The target is polysaccharide deacetylase.

Target sequence: MTVDRRTVLRSTARLAALSAAGGLLAACGEDATPKASGPASFAARVQPSHLNTVGPAATGVPAAPTGTPTAAPTPSAPPAAPPLAANTPDEVVNGPRDRRQVALTFHGQGDPALATAILTTAEQHGARLTVMVVGSWLDQQPAMARRILDGGHELGNHTQNHLDISTMSPQQAHDEIAQCAERLQRLTGSIGRWFRPSAAQYANAMVREQAKAVGYQHCLSFDVDPRDYSDPGAEVVQRRLLKAVQGGSVVALHMGHKGTLDALPGILDGLKGMGLGAVTASQLCA

Starting minibinder: MRLRIDFSANDRYFREMSDSELLEFGLSTTYGDDEGNEEELSRMSREELEELVREAIRIFKEHF

Computed backbone of the complex, before any changes:
Amino acid sequence: MTVDRRTVLRSTARLAALSAAGGLLAACGEDATPKASGPASFAARVQPSHLNTVGPAATGVPAAPTGTPTAAPTPSAPPAAPPLAANTPDEVVNGPRDRRQVALTFHGQGDPALATAILTTAEQHGARLTVMVVGSWLDQQPAMARRILDGGHELGNHTQNHLDISTMSPQQAHDEIAQCAERLQRLTGSIGRWFRPSAAQYANAMVREQAKAVGYQHCLSFDVDPRDYSDPGAEVVQRRLLKAVQGGSVVALHMGHKGTLDALPGILDGLKGMGLGAVTASQLCA
Amino acid sequence: MRLRIDFSANDRYFREMSDSELLEFGLSTTYGDDEGNEEELSRMSREELEELVREAIRIFKEHF
């Protein structure tokens, strides 16, 4: 039995990775423990030049995204979010701890049916979400931006292509932020308040500088990560989340995962039982 | 107290961690604390724990 626990724990960590790829409970074998933490040898992740997909497809896109956003032809700007509390830091990890509120923040990507079901479930529970959209997801699902706003949720910027922005040149990072901001502006009339870097919990100094240059005074981090992206199962996601949250918590979740959808009713019921409401990040930080 | 996680870590970063810091990092990035099995992780060799944490970081960077 003791050996089984150690095997289960190592297999569980491997299973979470393999479930995304095939759901194999391989014994304790590491799946070719590649030098994953050192992917600098992945020159193919020259994401910076890859992220300049504008070259062939969007030739003639003028916009240096400096200064005030130019009005889009769409006149339906969202209602103004409430002002943030004075002294809100440039990078927000959590809201004030004395709030009886949390922000459930979702990376907007993946199957739009899952995203819609997540939005509907939240609305049925009286919850409001913050959806950090990937710009390429909006290219494929432009109606989703309005759907999110119509449910009373908040939109934010999660880069154009969802690549490791922290490893990019300043110009490439700027383009990632600016291109997603252009989609938000065109589809909704606003770039939103919040930027969150892809592949990192915190924006490094270069990324923060580029986000400010595009118009994001604040980056939105998180203080709770239930690791739903590893597909550990809905019960695990719910347990991790409810154990970790407190007043003011900002939770990072992902829309492209069925386990996250399946966990959401129990999460919302659990938060209610703790006396915590799910509100937008702007409301949490007002 | 939850350990603040910095997924920018590299191989040099891990070699500079104490065993207890690595264990706390492992618990915050894996099933360990969710399964209530701190003892299981604490019995791993350092090399096994580093491998587990590197995989958790790789998955985070791939999907987050």

Every structure and binding outcome here comes from computation rather than experiment.

The first design put tyrosine in place of the binder's Arg4 and arginine in place of Glu40, which was predicted to be tolerated. Loop residue Arg4 had rested on target Tyr202. In a shifted pose, the tyrosine met Gln201, Phe222 and Asp223 instead, with hydrogen bonds to the target backbone, while position 40 lost its faint contact. With no net gain, the starting sequence stayed.

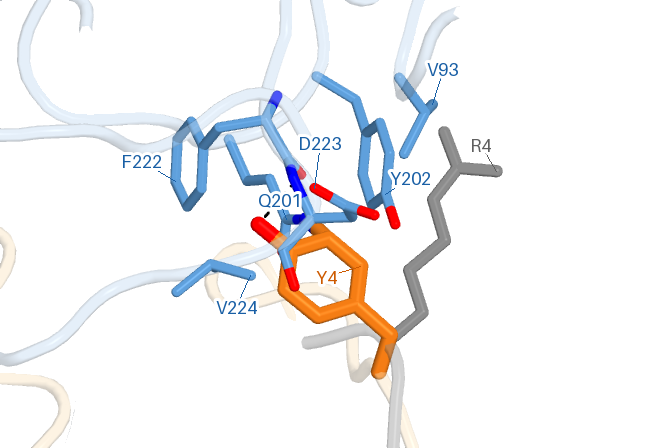
Tyrosine (orange) in place of Arg4 (gray, overlaid on the new pose), with target residues including Tyr202, Phe222 and Asp223 in blue. Here and below, any dashes link polar atoms that lie close in one sampled model; the discussion ignores those that don't recur across predictions.

Alanine in place of Ser42 and tryptophan in place of Phe60 were predicted to improve binding. Position 42 made no lasting contact either way. In helix 4, Phe60 had packed against target Ala199, Ala200 and Phe222. Tryptophan kept these, reached Gln201 and Tyr229, and hydrogen-bonded to Asp225. Its larger ring and NH donor probably helped, though the binder also moved and gained contacts elsewhere. This became the best design so far.

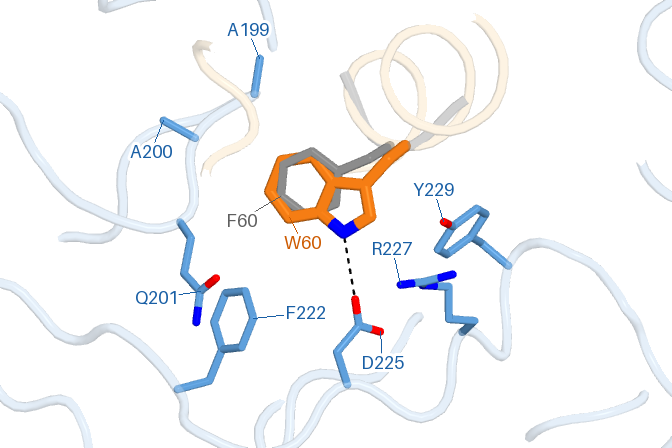
Tryptophan in place of Phe60, among target Ala199, Phe222, Asp225 and Tyr229.

Then came alanine in place of Arg58, glutamate in place of Lys61 and leucine in place of Phe64, together predicted to be severely damaging. No reliable bound arrangement emerged. Arg58 had only grazed the target, but Lys61 had formed a salt bridge with target Asp164, and the terminal Phe64 had nestled among His107, Phe222, Tyr229 and His254. Putting a negative charge beside Asp164 is a plausible cause, although the swaps cannot be separated. None was kept.

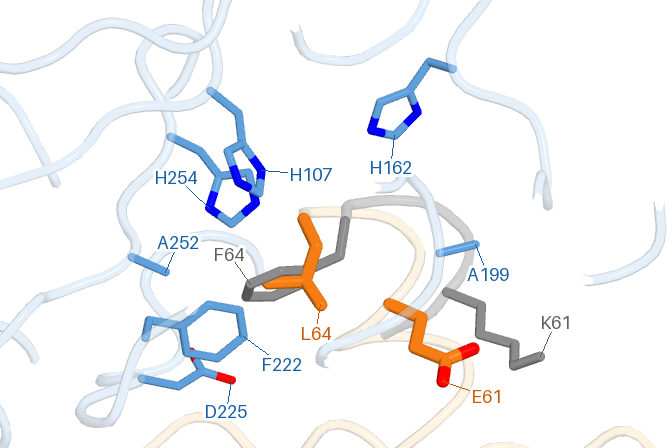
Leucine in place of Phe64 and glutamate in place of Lys61, overlaid on the earlier pose near target His107, His162 and Phe222.

A design with histidine in place of Leu41 and tyrosine in place of Leu52 was expected to be a weaker binder. Position 41 stayed off the target, while helix 4 lost the contact between Leu52 and target Ser11. Binder Asp34 also lost its salt bridge with target Lys243. The bulkier ring may have disturbed how the helix sat, and both leucines were retained.

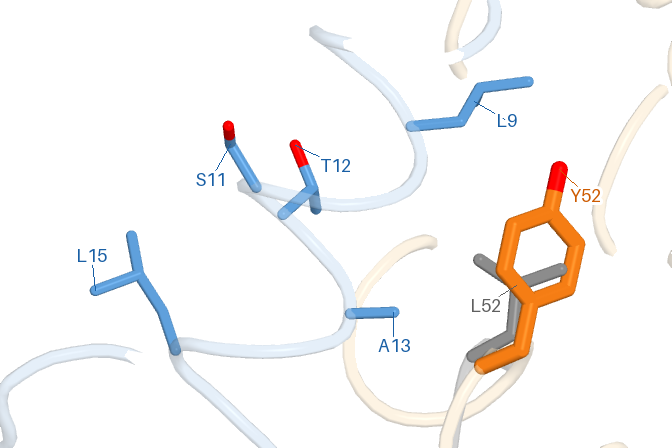
Tyrosine in place of Leu52, near target Ser11, Thr12 and Leu15.

With tryptophan in place of Phe7 and asparagine in place of Phe64, binding was predicted to improve. Loop residue Phe7 had only brushed target Arg227, whereas tryptophan packed against it, a pairing that suits a broad aromatic face and a flat, charged group. Asn64 gave up much of the phenylalanine's packing but stayed against target His107, kept backbone hydrogen bonds to His158 and Ala199, and added a hydrogen bond to His254. A small polar residue apparently fits among these histidines. Both swaps were carried forward.

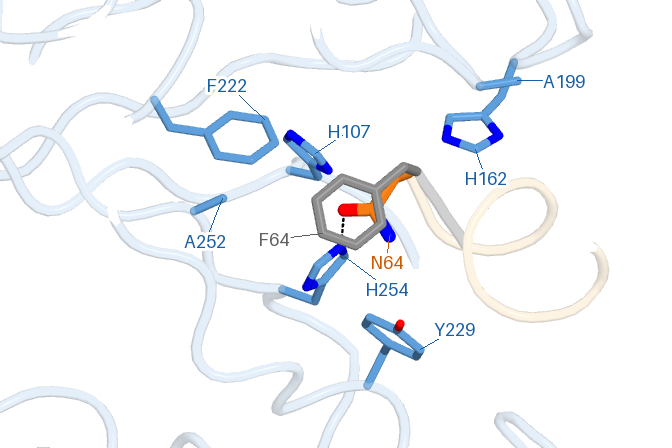
Asparagine in place of Phe64, near target His107, Ala199 and His254.

Valine in place of Thr29 and asparagine in place of His63 were predicted to be advantageous. Position 29, in helix 2, kept its backbone hydrogen bond to target Arg227. Position 63, in helix 4, still lay against Tyr229 and bonded through its backbone to His254. The pose shifted and binder Asp34 lost a salt bridge with target Arg239, so the contacts do not explain the gain. This was now the best design so far.

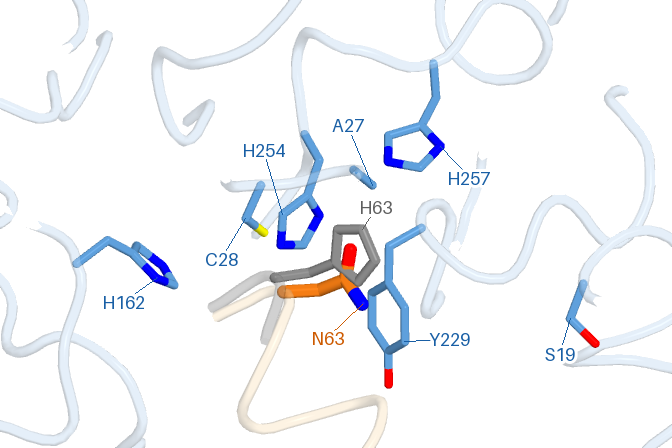
Asparagine in place of His63, near target Tyr229, His254 and His257.

The next design had tyrosine in place of Trp7 and tryptophan in place of Glu40, a combination predicted to impair binding. Tyr7 left target Arg227 and only skimmed Gln201 and Asp225. Position 40, in helix 3, had no persistent contact with either side chain. The smaller ring at position 7 may have been unable to cover the arginine, and both swaps were dropped.

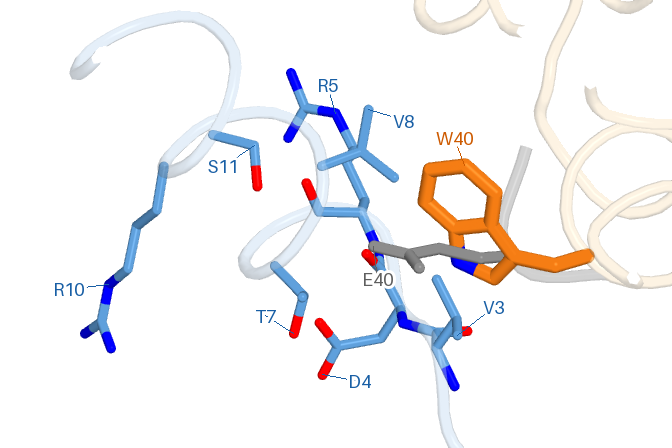
Tryptophan in place of Glu40, with target Arg5, Val8 and Arg10 nearby.

Phenylalanine in place of Tyr31, proline in place of Glu35 and tyrosine in place of Asn37 were predicted to be tolerated. The binder adopted a different pose. Loop residue Tyr31 had packed on target Pro226, Arg227 and Arg240 and hydrogen-bonded to the Asp225 backbone, but phenylalanine held only Arg240. Pro35 lost the glutamate's salt bridge with Arg240, and Tyr37 made no stable contact. Why these losses cost so little is unclear. The best design so far was unchanged.

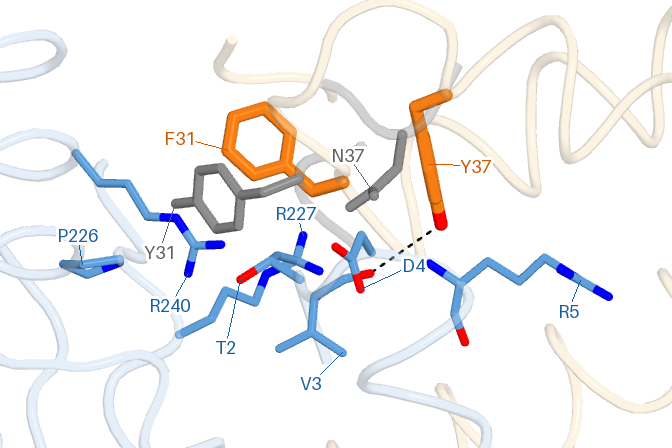
Phenylalanine in place of Tyr31 and tyrosine in place of Asn37, with target Arg5, Pro226, Arg227 and Arg240.

Combining threonine in place of Tyr13, glutamate in place of Ser20 and phenylalanine in place of Tyr31 gave what was expected to be a stronger binder. Positions 13 and 20, in helices 1 and 2, stayed clear of the target. This time Phe31 kept the packing on target Pro226, Arg227 and Arg240, losing only the hydrogen bond. The ring therefore seems to matter more than the hydroxyl, though the contacts do not reveal the source of the gain. All three swaps were kept.

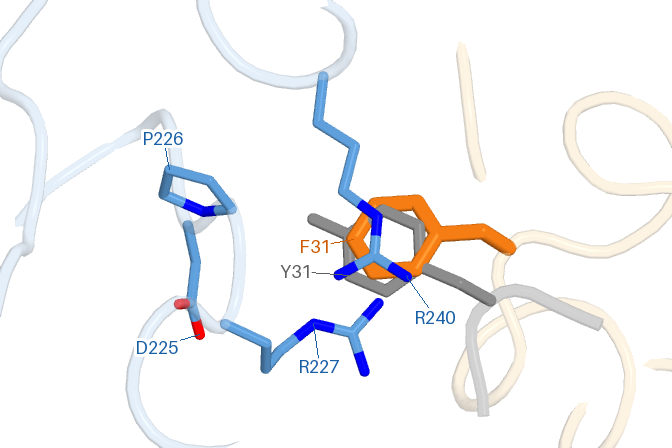
Phenylalanine in place of Tyr31, beside target Asp225, Pro226, Arg227 and Arg240.

Threonine in place of Arg4, tyrosine in place of Arg43 and phenylalanine in place of Leu52 were predicted to be damaging. Position 4 lost a faint touch on target Tyr202, position 43 remained unengaged, and Phe52 just reached target Ala16. Such small changes explain little, although an aromatic residue at position 52 had again accompanied a setback. The design was set aside.

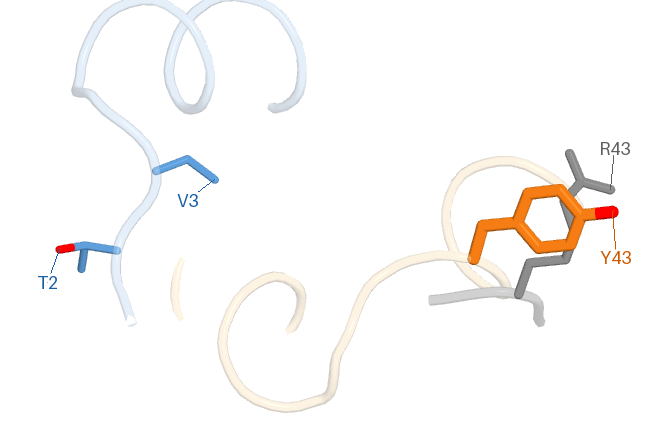
Tyrosine in place of Arg43, near target Thr2 and Val3.

Glycine in place of Ser28, with glutamine in place of both Asn37 and Arg43, was predicted to leave binding about the same. Gly28 preserved the hydrogen bond to target Arg227, which comes from the backbone and needs no serine side chain. The glutamines in helix 3 only grazed target Leu15 and the target's first few residues. These swaps were not carried forward.

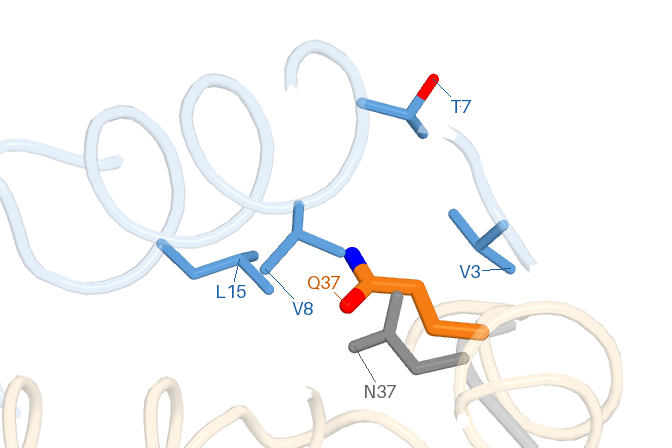
Glutamine in place of Asn37, near target Val3, Thr7, Val8 and Leu15.

Proline in place of Glu35 and tyrosine in place of Asn37 returned on the updated sequence, where they were predicted to impair binding. Position 37 made no lasting contact before or after. The loop lost both the Glu35 salt bridge with target Arg240 and the Asp34 bridge with Lys243. That probably hurt, but the same swaps had been tolerated earlier, so their cost seems to depend on the surrounding sequence and pose. Neither was kept.

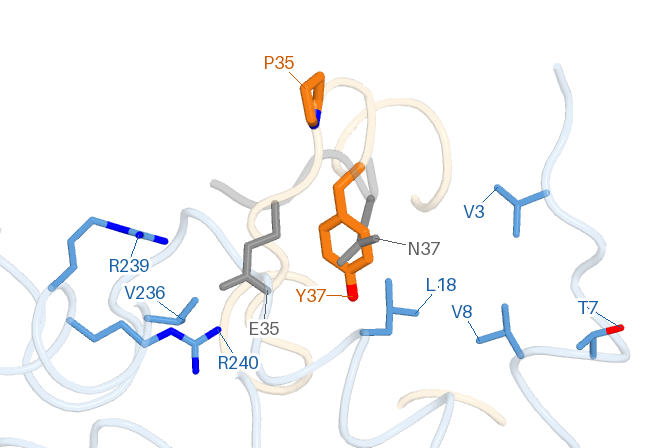
Tyrosine in place of Asn37 and proline in place of Glu35, with target Val236, Arg239 and Arg240.

A design carrying phenylalanine in place of Trp7, tyrosine in place of Trp60 and histidine in place of Asn63 was expected to be a much weaker binder. Phe7 came away from target Arg227. Tyr60 still packed on Ala199, Ala200 and Tyr229, but lost Gln201, Arg227 and the hydrogen bond to Asp225. His63 lacked the backbone bond to His254. Binder Asn64 gained contacts, apparently too little to compensate. The result fits a preference for both tryptophans without isolating either, and the design was dropped.

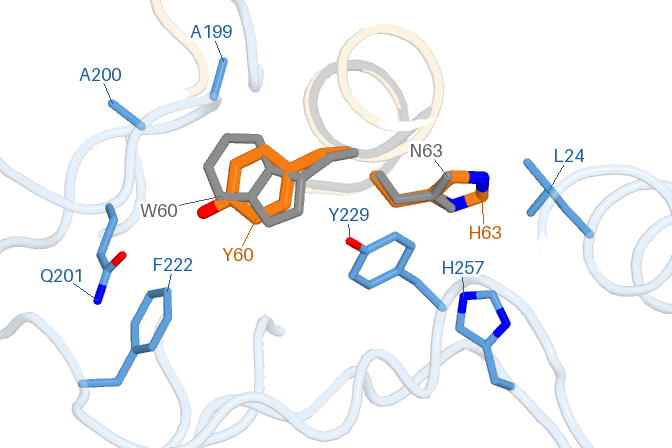
Tyrosine in place of Trp60 and histidine in place of Asn63, with the old binder overlaid on the new pose near target Ala199, Ala200 and Tyr229.

Binding was predicted to be impaired by tyrosine in place of Met1 and asparagine in place of Phe31. Position 1 stayed away from the target. Asn31 kept target Arg227 but lost Pro226 and Arg240, probably because a small amide cannot span the surface that a ring covers. Binder Asp34 traded target Lys243 for Arg239 and Arg240, and binder Glu48 paired with target Arg5, yet these new salt bridges did not rescue the design. It was not kept.

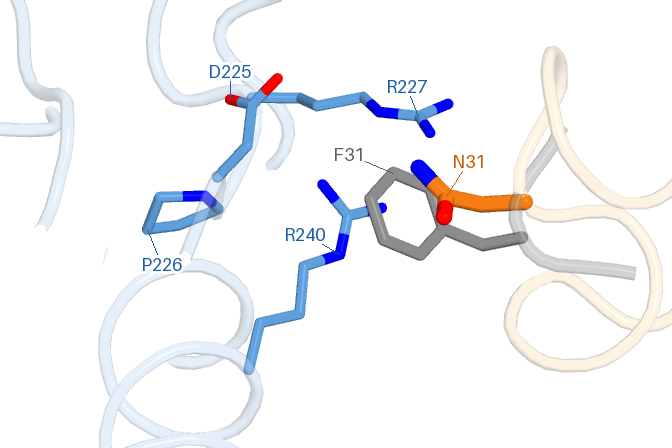
Asparagine in place of Phe31, beside target Pro226, Arg227 and Arg240.

Leucine in place of Phe25 and proline in place of Glu35 were predicted to be damaging. Position 25, in helix 2, had no regular target contact in either form. Proline again removed the salt bridge with target Arg240, and binder Asp34 again parted from Lys243. A stiffer, less acidic loop may be responsible, though an effect of Leu25 on the fold cannot be excluded. Both swaps were discarded.

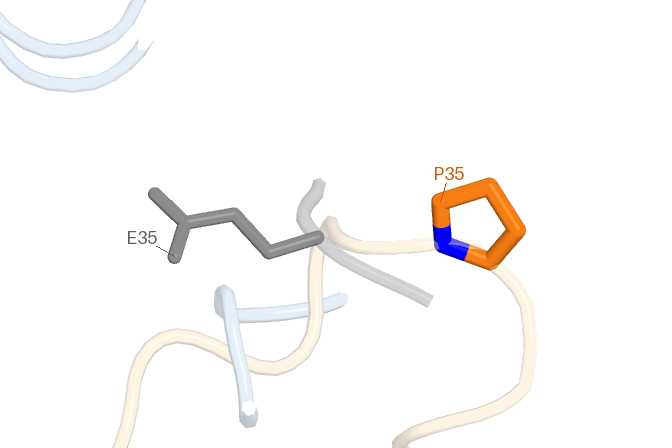
Proline in place of Glu35, with the old binder overlaid on the new pose and no target residue close enough to draw.

The best design overall carried Trp7, Thr13, Glu20, Val29, Phe31, Ala42, Trp60, Asn63 and Asn64. It was expected to be a far stronger binder than the start, and its interface was modelled with confidence.

Final sequence: MRLRIDWSANDRTFREMSDEELLEFGLSVTFGDDEGNEEELARMSREELEELVREAIRIWKENN

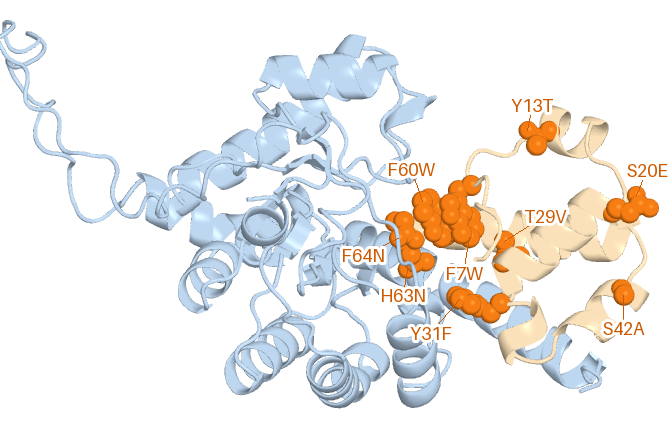
The final complex, with the target pale blue, the binder pale orange and side chains that differ from the start as orange spheres.

The predictions favor a binder anchored by its C-terminal end. That means tryptophan at position 60, packing on target Ala199, Ala200 and Tyr229 and bonding to Asp225, with Ile59 also against Tyr229 and Lys61 paired with Asp164. Asparagines at positions 63 and 64 suit the neighboring target histidines. Around target Arg227, the preference is for tryptophan at binder position 7, backbone hydrogen bonds from 28 and 29, and an aromatic ring at 31. Acidic side chains at 34 and 35 complement target Lys243 and Arg240.

Since swaps always came in groups, the cautions are inferences. The predictions argue against smaller rings at binder positions 7 and 60, a small polar residue at 31, a negative charge at 61, aromatics at 52 and, in the final sequence, proline at 35.